A surface of exposed β-strands, with hydrophobic side chains lying beside lysines, poses a mixed chemical problem: a binder must cover the nonpolar groups without stranding charges or backbone polar groups away from water. Here that surface belonged to a T9SS type A sorting domain-containing protein from a candidate division WOR-3 bacterium, and the binder was a nanobody. All structures and binding outcomes were computed, not measured.

Target sequence: MPPEIYPNPAKTYCAIRLLPTADRQSALGGLKIFNVSGKLIKEVALTGTDREIKISLKGINPGIYFLRLGTETKKFLVVKKGSHPI

Starting nanobody, numbered sequentially rather than by an antibody scheme: QVQLQESGGGVVGPGGSLRLACAFSGRITSNTIMAWFRQTPGEERDFVAAISLSNGVISYGDFVEGRFTITRDNAKNTVNLQMNFLKPEDTADYYCAALVEIRGNLERLYWGQGTQVTVSS

The predicted pose of the binder on its target:
Amino acid sequence: MPPEIYPNPAKTYCAIRLLPTADRQSALGGLKIFNVSGKLIKEVALTGTDREIKISLKGINPGIYFLRLGTETKKFLVVKKGSHPI
Amino acid sequence: QVQLQESGGGVVGPGGSLRLACAFSGRITSNTIMAWFRQTPGEERDFVAAISLSNGVISYGDFVEGRFTITRDNAKNTVNLQMNFLKPEDTADYYCAALVEIRGNLERLYWGQGTQVTVSS
């Protein structure tokens, strides 16, 4: 099952659910979040027992971001805290 | 390939309005994110607004503060940025962008040529 980023859109945090064995090997390099310019915004070290990773987005501006885990990259949107769903 | 063409830039007084349009065509996928960024000289491109073509989710940059609205026109294959209550600080080159999935997990970011917005006091 491919990893999904949630909630979508993200406000104060985003989360990703890890697949069992394959995601564990990919997670050895940690989890990274980049902006559209390729700038590293956040990096989270992972353990081999993590099943779901919740990442704080405190201090991260609204925009388009990429979550990289191993060779997998997923795009997601960050929205302003307190924004109403449209 | 993906083609992006912006239009609608110009000069306006403070408090005025402009409507930017971005016509898009080419290999656009259903999970494409369309966006607007802006850039002033000497600074990085700043996020203005985005809309996901798959589910209509919208995000705005903090400085927008309810003044801008991004919309999609399915009939014309455009995304538009309605800009109201413009301030001198909104003066910038505005760029349309498309973030397109090309193969499985490969993403590519396309940029338009930009359109200048000038808010002069």

Initially, the nanobody's CDR1 lay against target I64, K75 and L77, CDR2 reached P9, I64, L77 and V78, and CDR3 covered F66 and K75. Framework residues met target V36 and P62 through I64. Each design was made from, and compared with, the best so far, called the reference. Mutations always refer to the binder.

## Design 1

Applied to the starting reference, N31I with I33L was predicted to strongly disfavor binding. In CDR1, the N31 backbone had hydrogen-bonded to target K75, while I33 rested on target I64, K75 and L77. The variant could not be placed reliably, leaving the cause unresolved.

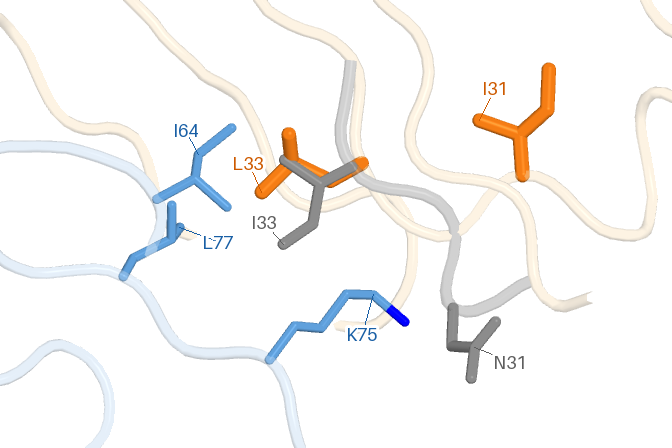
N31I and I33L are overlaid on the earlier pose near target I64, K75 and L77, with old side chains gray, new ones orange and target residues blue. The close-ups each come from a single predicted structure, whose polar contacts are dashed; the text counts only contacts that most of the models share.

## Design 2

N31Y with E107H yielded a binder expected to grip about as firmly as the reference. Y31 kept the backbone hydrogen bond. In CDR3, H107 touched target F66, T73 and K75 but lacked glutamate's salt bridge to K75. Binder E101 took over that pairing, possibly compensating.

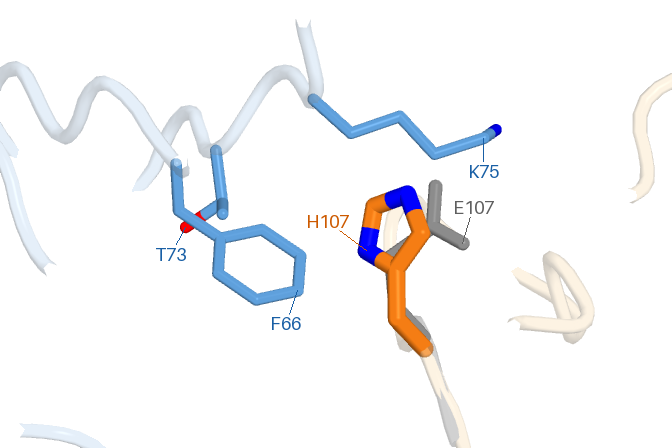
E107H is shown with target F66, T73 and K75.

## Design 3

For the L99T and N105M variant, predicted binding improved, making it the reference. In CDR3, T99 retained target F66 and K75 and added I64. Whereas N105 had only grazed the target, M105 lay against P2 and E72 and formed a main-chain hydrogen bond with T73. Pairing with this strand may have anchored the loop, although neither mutation was tested alone.

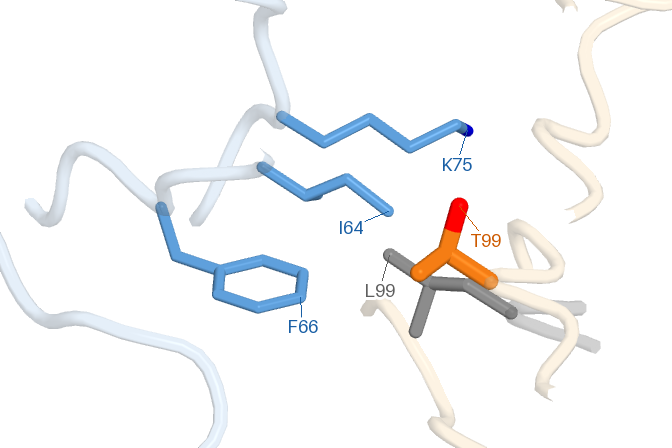
L99T is shown with target I64, F66 and K75.

## Design 4

Applied to the new reference, E107D favored binding in the model and was carried forward. Aspartate preserved the salt bridge to target K75, gained contact with K74 and hydrogen-bonded to the backbones of T73 and K75. Being one methylene shorter, it plausibly drew CDR3 closer to the strand, outweighing some packing lost elsewhere.

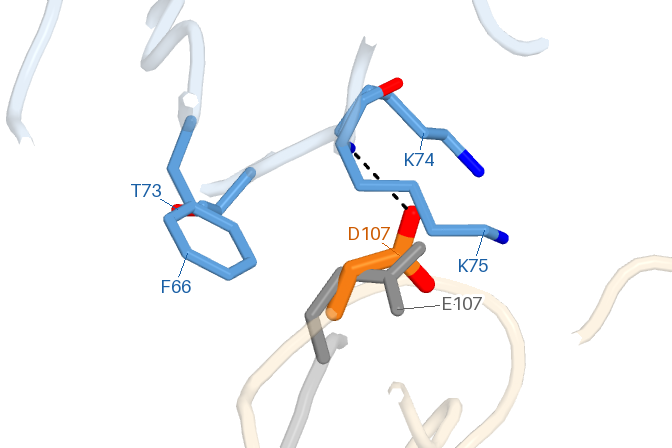
E107D is shown with target F66, T73, K74 and K75.

## Design 5

L106D with R108D yielded a binder predicted to grip far less firmly. In CDR3, L106 had rested on target T73, which D106 scarcely reached, and position 108 lost its glancing contact with F66. The main-chain bond from binder M105 to target T73 also disappeared. Three consecutive aspartates may have distorted the loop through repulsion.

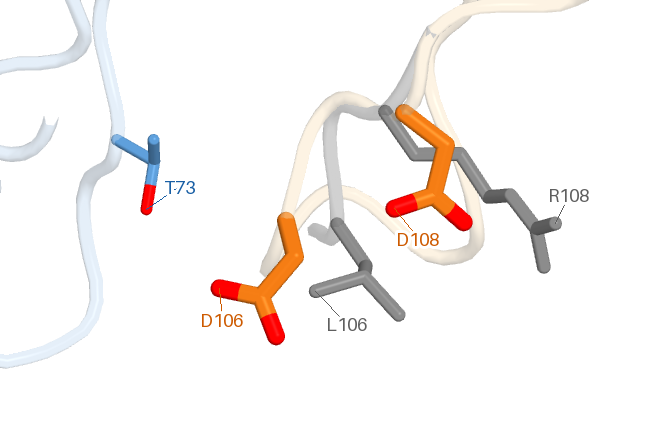
L106D and R108D are shown near target T73, with the old binder overlaid on the new pose.

## Design 6

For the S59T and D107S variant, predicted binding deteriorated sharply. In CDR2, T59 kept target V79 but lost L77 and the hydrogen bond to the V78 backbone. S107 gave up both the salt bridge and the hydrogen bond to target K75. Binder E101 paired with that lysine, apparently too little to offset losses in two loops.

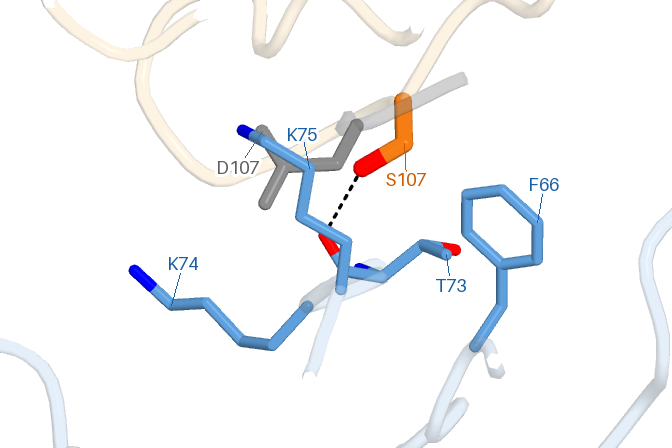
D107S is shown with target F66, T73, K74 and K75.

## Design 7

Applied together, T99W and E101T strongly disfavored modelled binding. T99 had fitted against target I64 and K75, and E101 had formed a salt bridge with K74. No dependable pose emerged, so crowding by tryptophan and loss of the charge remained only possible explanations.

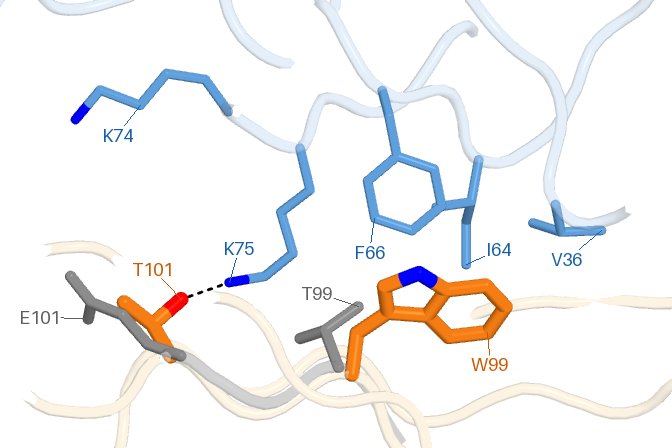
T99W and E101T are shown with target V36, I64, F66, K74 and K75.

## Design 8

R108D alone yielded a binder expected to grip less firmly. Although R108 had merely brushed target F66, its replacement removed the bridge from binder E101 to target K74 and the bond from binder M105 to target T73. The arginine may therefore have supported the loop's shape. The larger loss in design 5 suggested an additional cost from L106D.

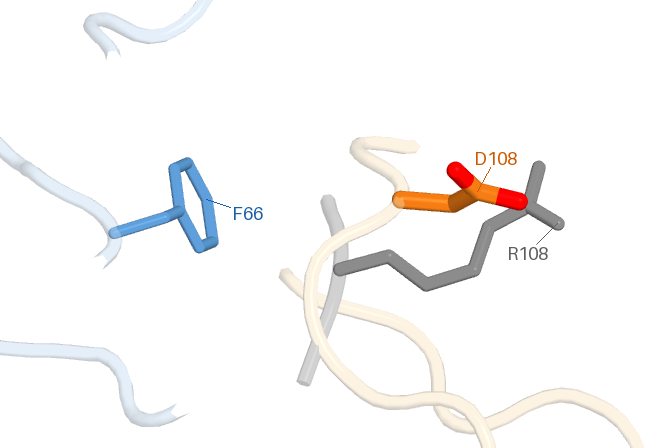
R108D is shown with target F66.

## Design 9

For the N31I and D107E variant, computed binding deteriorated greatly. I31 made no lasting contact, losing the backbone bond to target K75. E107 kept the salt bridge but not the hydrogen bonds to target T73 and K75, suggesting, like design 4, that side-chain length mattered as well as charge.

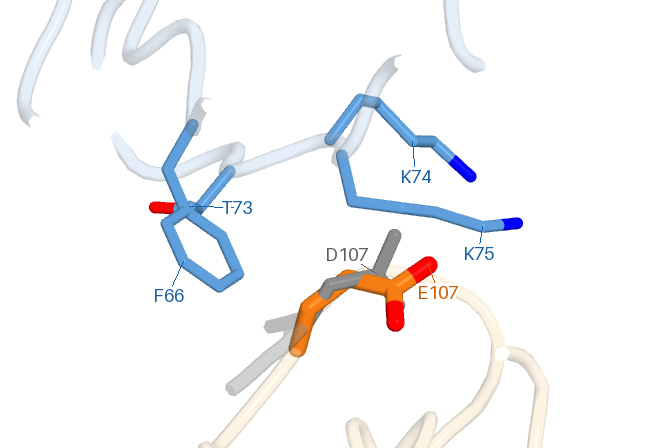
D107E is shown with target F66, T73, K74 and K75.

## Design 10

Applied to the reference, I33V was predicted to disfavor binding. Both residues touched target I64 and K75, so no lost partner explained the result. With one carbon fewer, valine perhaps filled the space less completely.

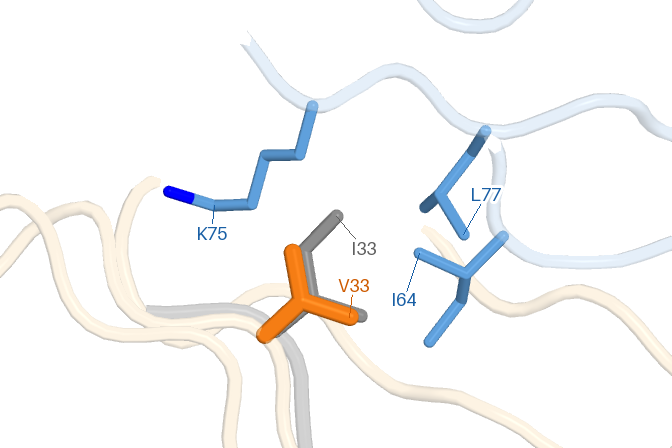
I33V is shown with target I64, K75 and L77.

## Design 11

S59K with D107S yielded a far weaker predicted grip, with no trustworthy pose. S59 had nestled against target L77 and V79 while bonding to the V78 backbone, a setting probably ill suited to a long, charged lysine. D107S also removed the carboxylate that had paired with target K75.

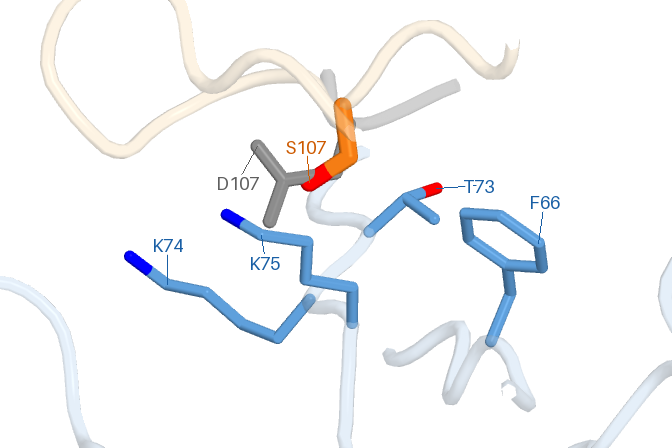
D107S is shown with target F66, T73, K74 and K75.

## Design 12

For the N31W and D107L variant, predicted binding fell steeply, and the complex could not be modelled convincingly. Leucine could not reproduce aspartate's ion pair with target K75, and tryptophan added bulk where CDR1 had bonded to the same lysine. Either could have contributed.

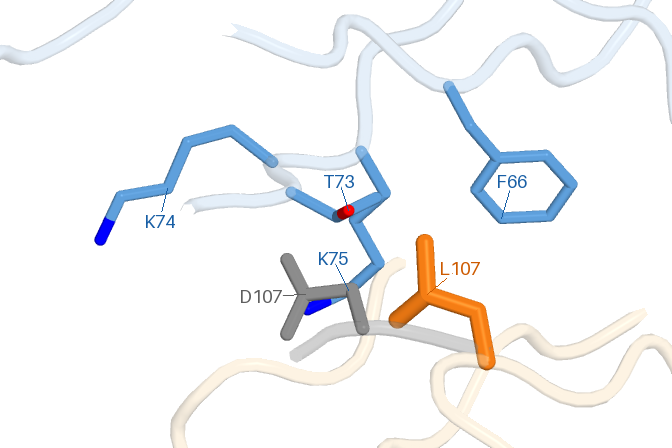
D107L is shown with target F66, T73, K74 and K75.

## Design 13

Applied together, N31S and L106G were roughly binding-neutral in the model. S31 preserved the backbone bond to target K75, while G106 only skimmed E72 and T73. Binder E101 and M105 lost the same polar links as in design 8, so those losses alone could not explain that earlier decline.

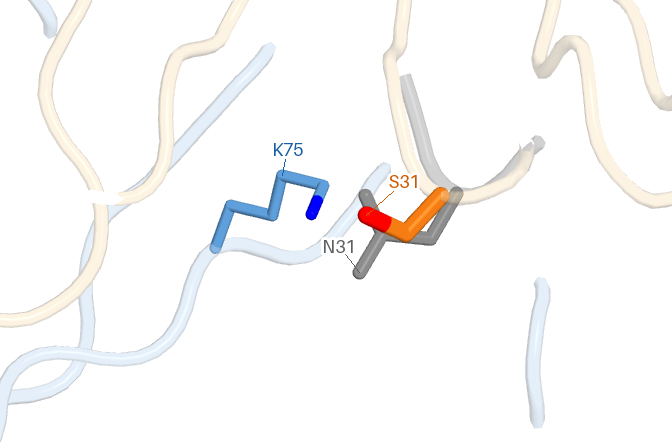
N31S is shown with target K75.

## Design 14

G104D with D107W yielded a binder expected to grip far less firmly. G104 had lain just within reach of target K74, and D107 had bonded to T73 and K75. No reliable pose was found, but a bulky indole seemed a poor substitute for aspartate, even with a new acid nearby in CDR3.

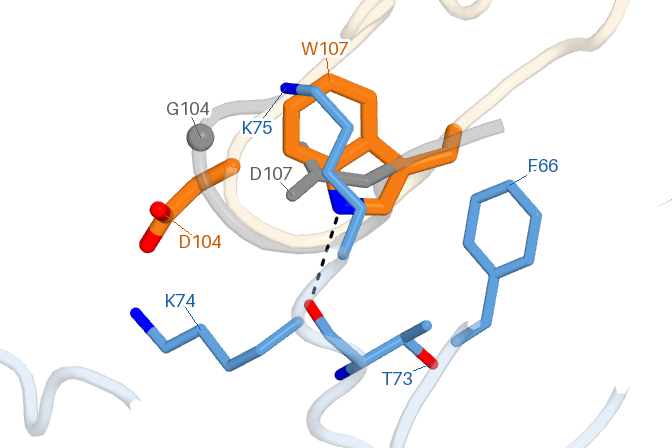
G104D and D107W are shown with target F66, T73, K74 and K75.

## Design 15

For the S54G variant, predicted binding persisted essentially unchanged. This CDR2 position had no consistent target contact before or after, so its side chain presumably contributed little.

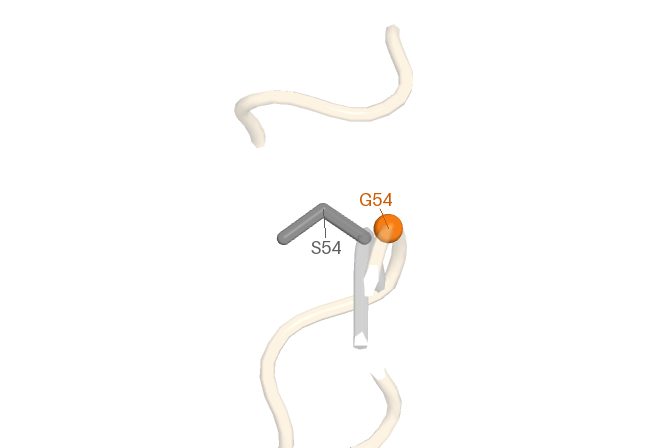
S54G is shown with no target residue close enough to draw.

## Design 16

Applied to the reference, L106F with D107S disfavored computed binding. F106 only brushed target T71 and T73, replacing leucine's closer contact with T73. S107 retained hydrogen bonds to target T73 and K75 but lost K74 contact and the salt bridge. The surviving bonds may have limited the damage relative to design 6.

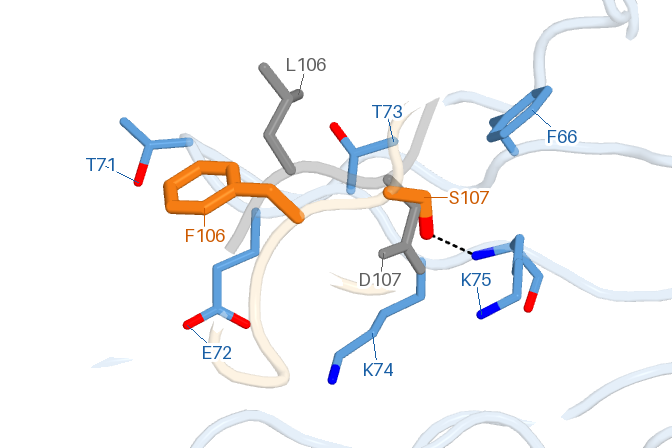
L106F and D107S are shown with target F66 and T71 through K75.

## Design 17

I33V with N55S yielded a binder predicted to hold far less firmly. V33 still met target I64 and K75, while CDR2 position 55 lost a marginal contact with N8. The decline exceeded that of I33V alone, implicating N55S in this combination, though the contacts did not explain its size.

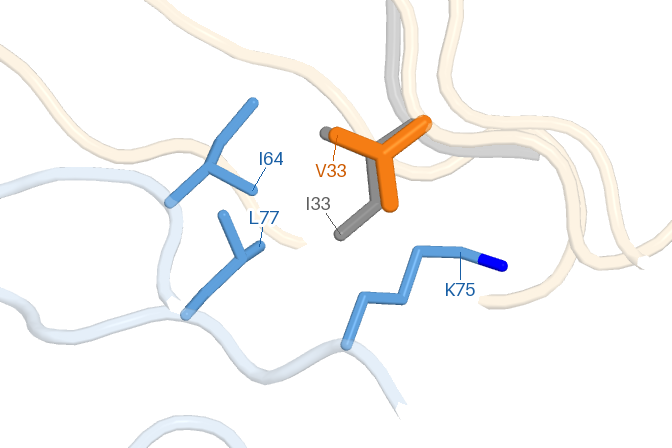
I33V is shown with target I64, K75 and L77.

## Design 18

For the N31K and L109M variant, predicted binding improved, and it became the reference. K31 maintained the backbone bond to target K75. In CDR3, L109 had reached only target V36, whereas M109 also covered I64 and F66. Flexible, unbranched methionine plausibly fitted this hydrophobic patch better, but its effect was not separated from that of N31K.

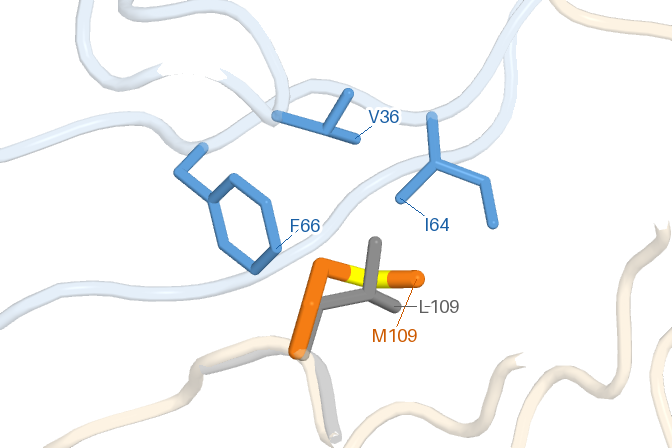
L109M is shown with target V36, I64 and F66.

## What the predictions favored

Design 18 was the best overall, carrying N31K, L99T, N105M, E107D and L109M. Its predicted binding was far better than that of the starting nanobody, with moderate confidence in the modelled interface.

Final sequence: QVQLQESGGGVVGPGGSLRLACAFSGRITSKTIMAWFRQTPGEERDFVAAISLSNGVISYGDFVEGRFTITRDNAKNTVNLQMNFLKPEDTADYYCAATVEIRGMLDRMYWGQGTQVTVSS

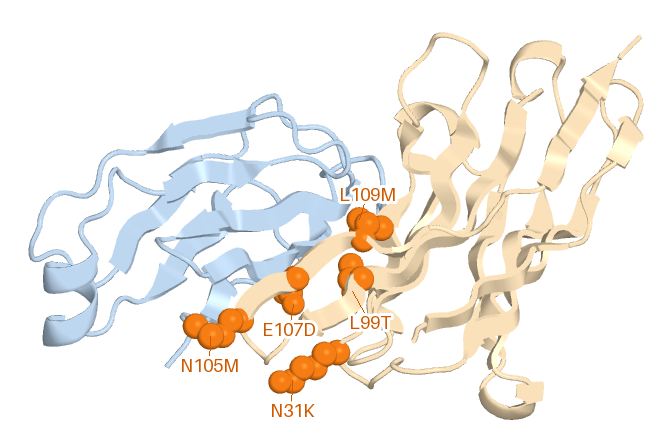
The final complex is shown with the target pale blue, the binder pale orange and side chains differing from the start as orange spheres.

The predictions favored a CDR3 hydrogen-bonded along target T73 to K75, with methionine at binder position 105 and, most clearly, aspartate at 107. Short reach and backbone pairing appeared important, since D107 kept its hydrogen bonds in the final model while its salt bridge to K75 was absent. Binder E101 supplied an acid for target K74.

Beside that strand, the favored binder covered target V36, I64 and F66 using isoleucine at 33, compact threonine at 99 and flexible methionine at 109, flanked by framework aromatics. A small serine at 59 bonded to the target V78 backbone. Position 31 bonded through its own backbone, which it did as asparagine, tyrosine, serine or lysine.

The predictions argued against valine at 33, aspartate at 108 and replacing D107. They also disfavored isoleucine or tryptophan at 31, larger residues at 59, tryptophan at 99 and aspartate at 106, although each of these was seen only alongside another mutation.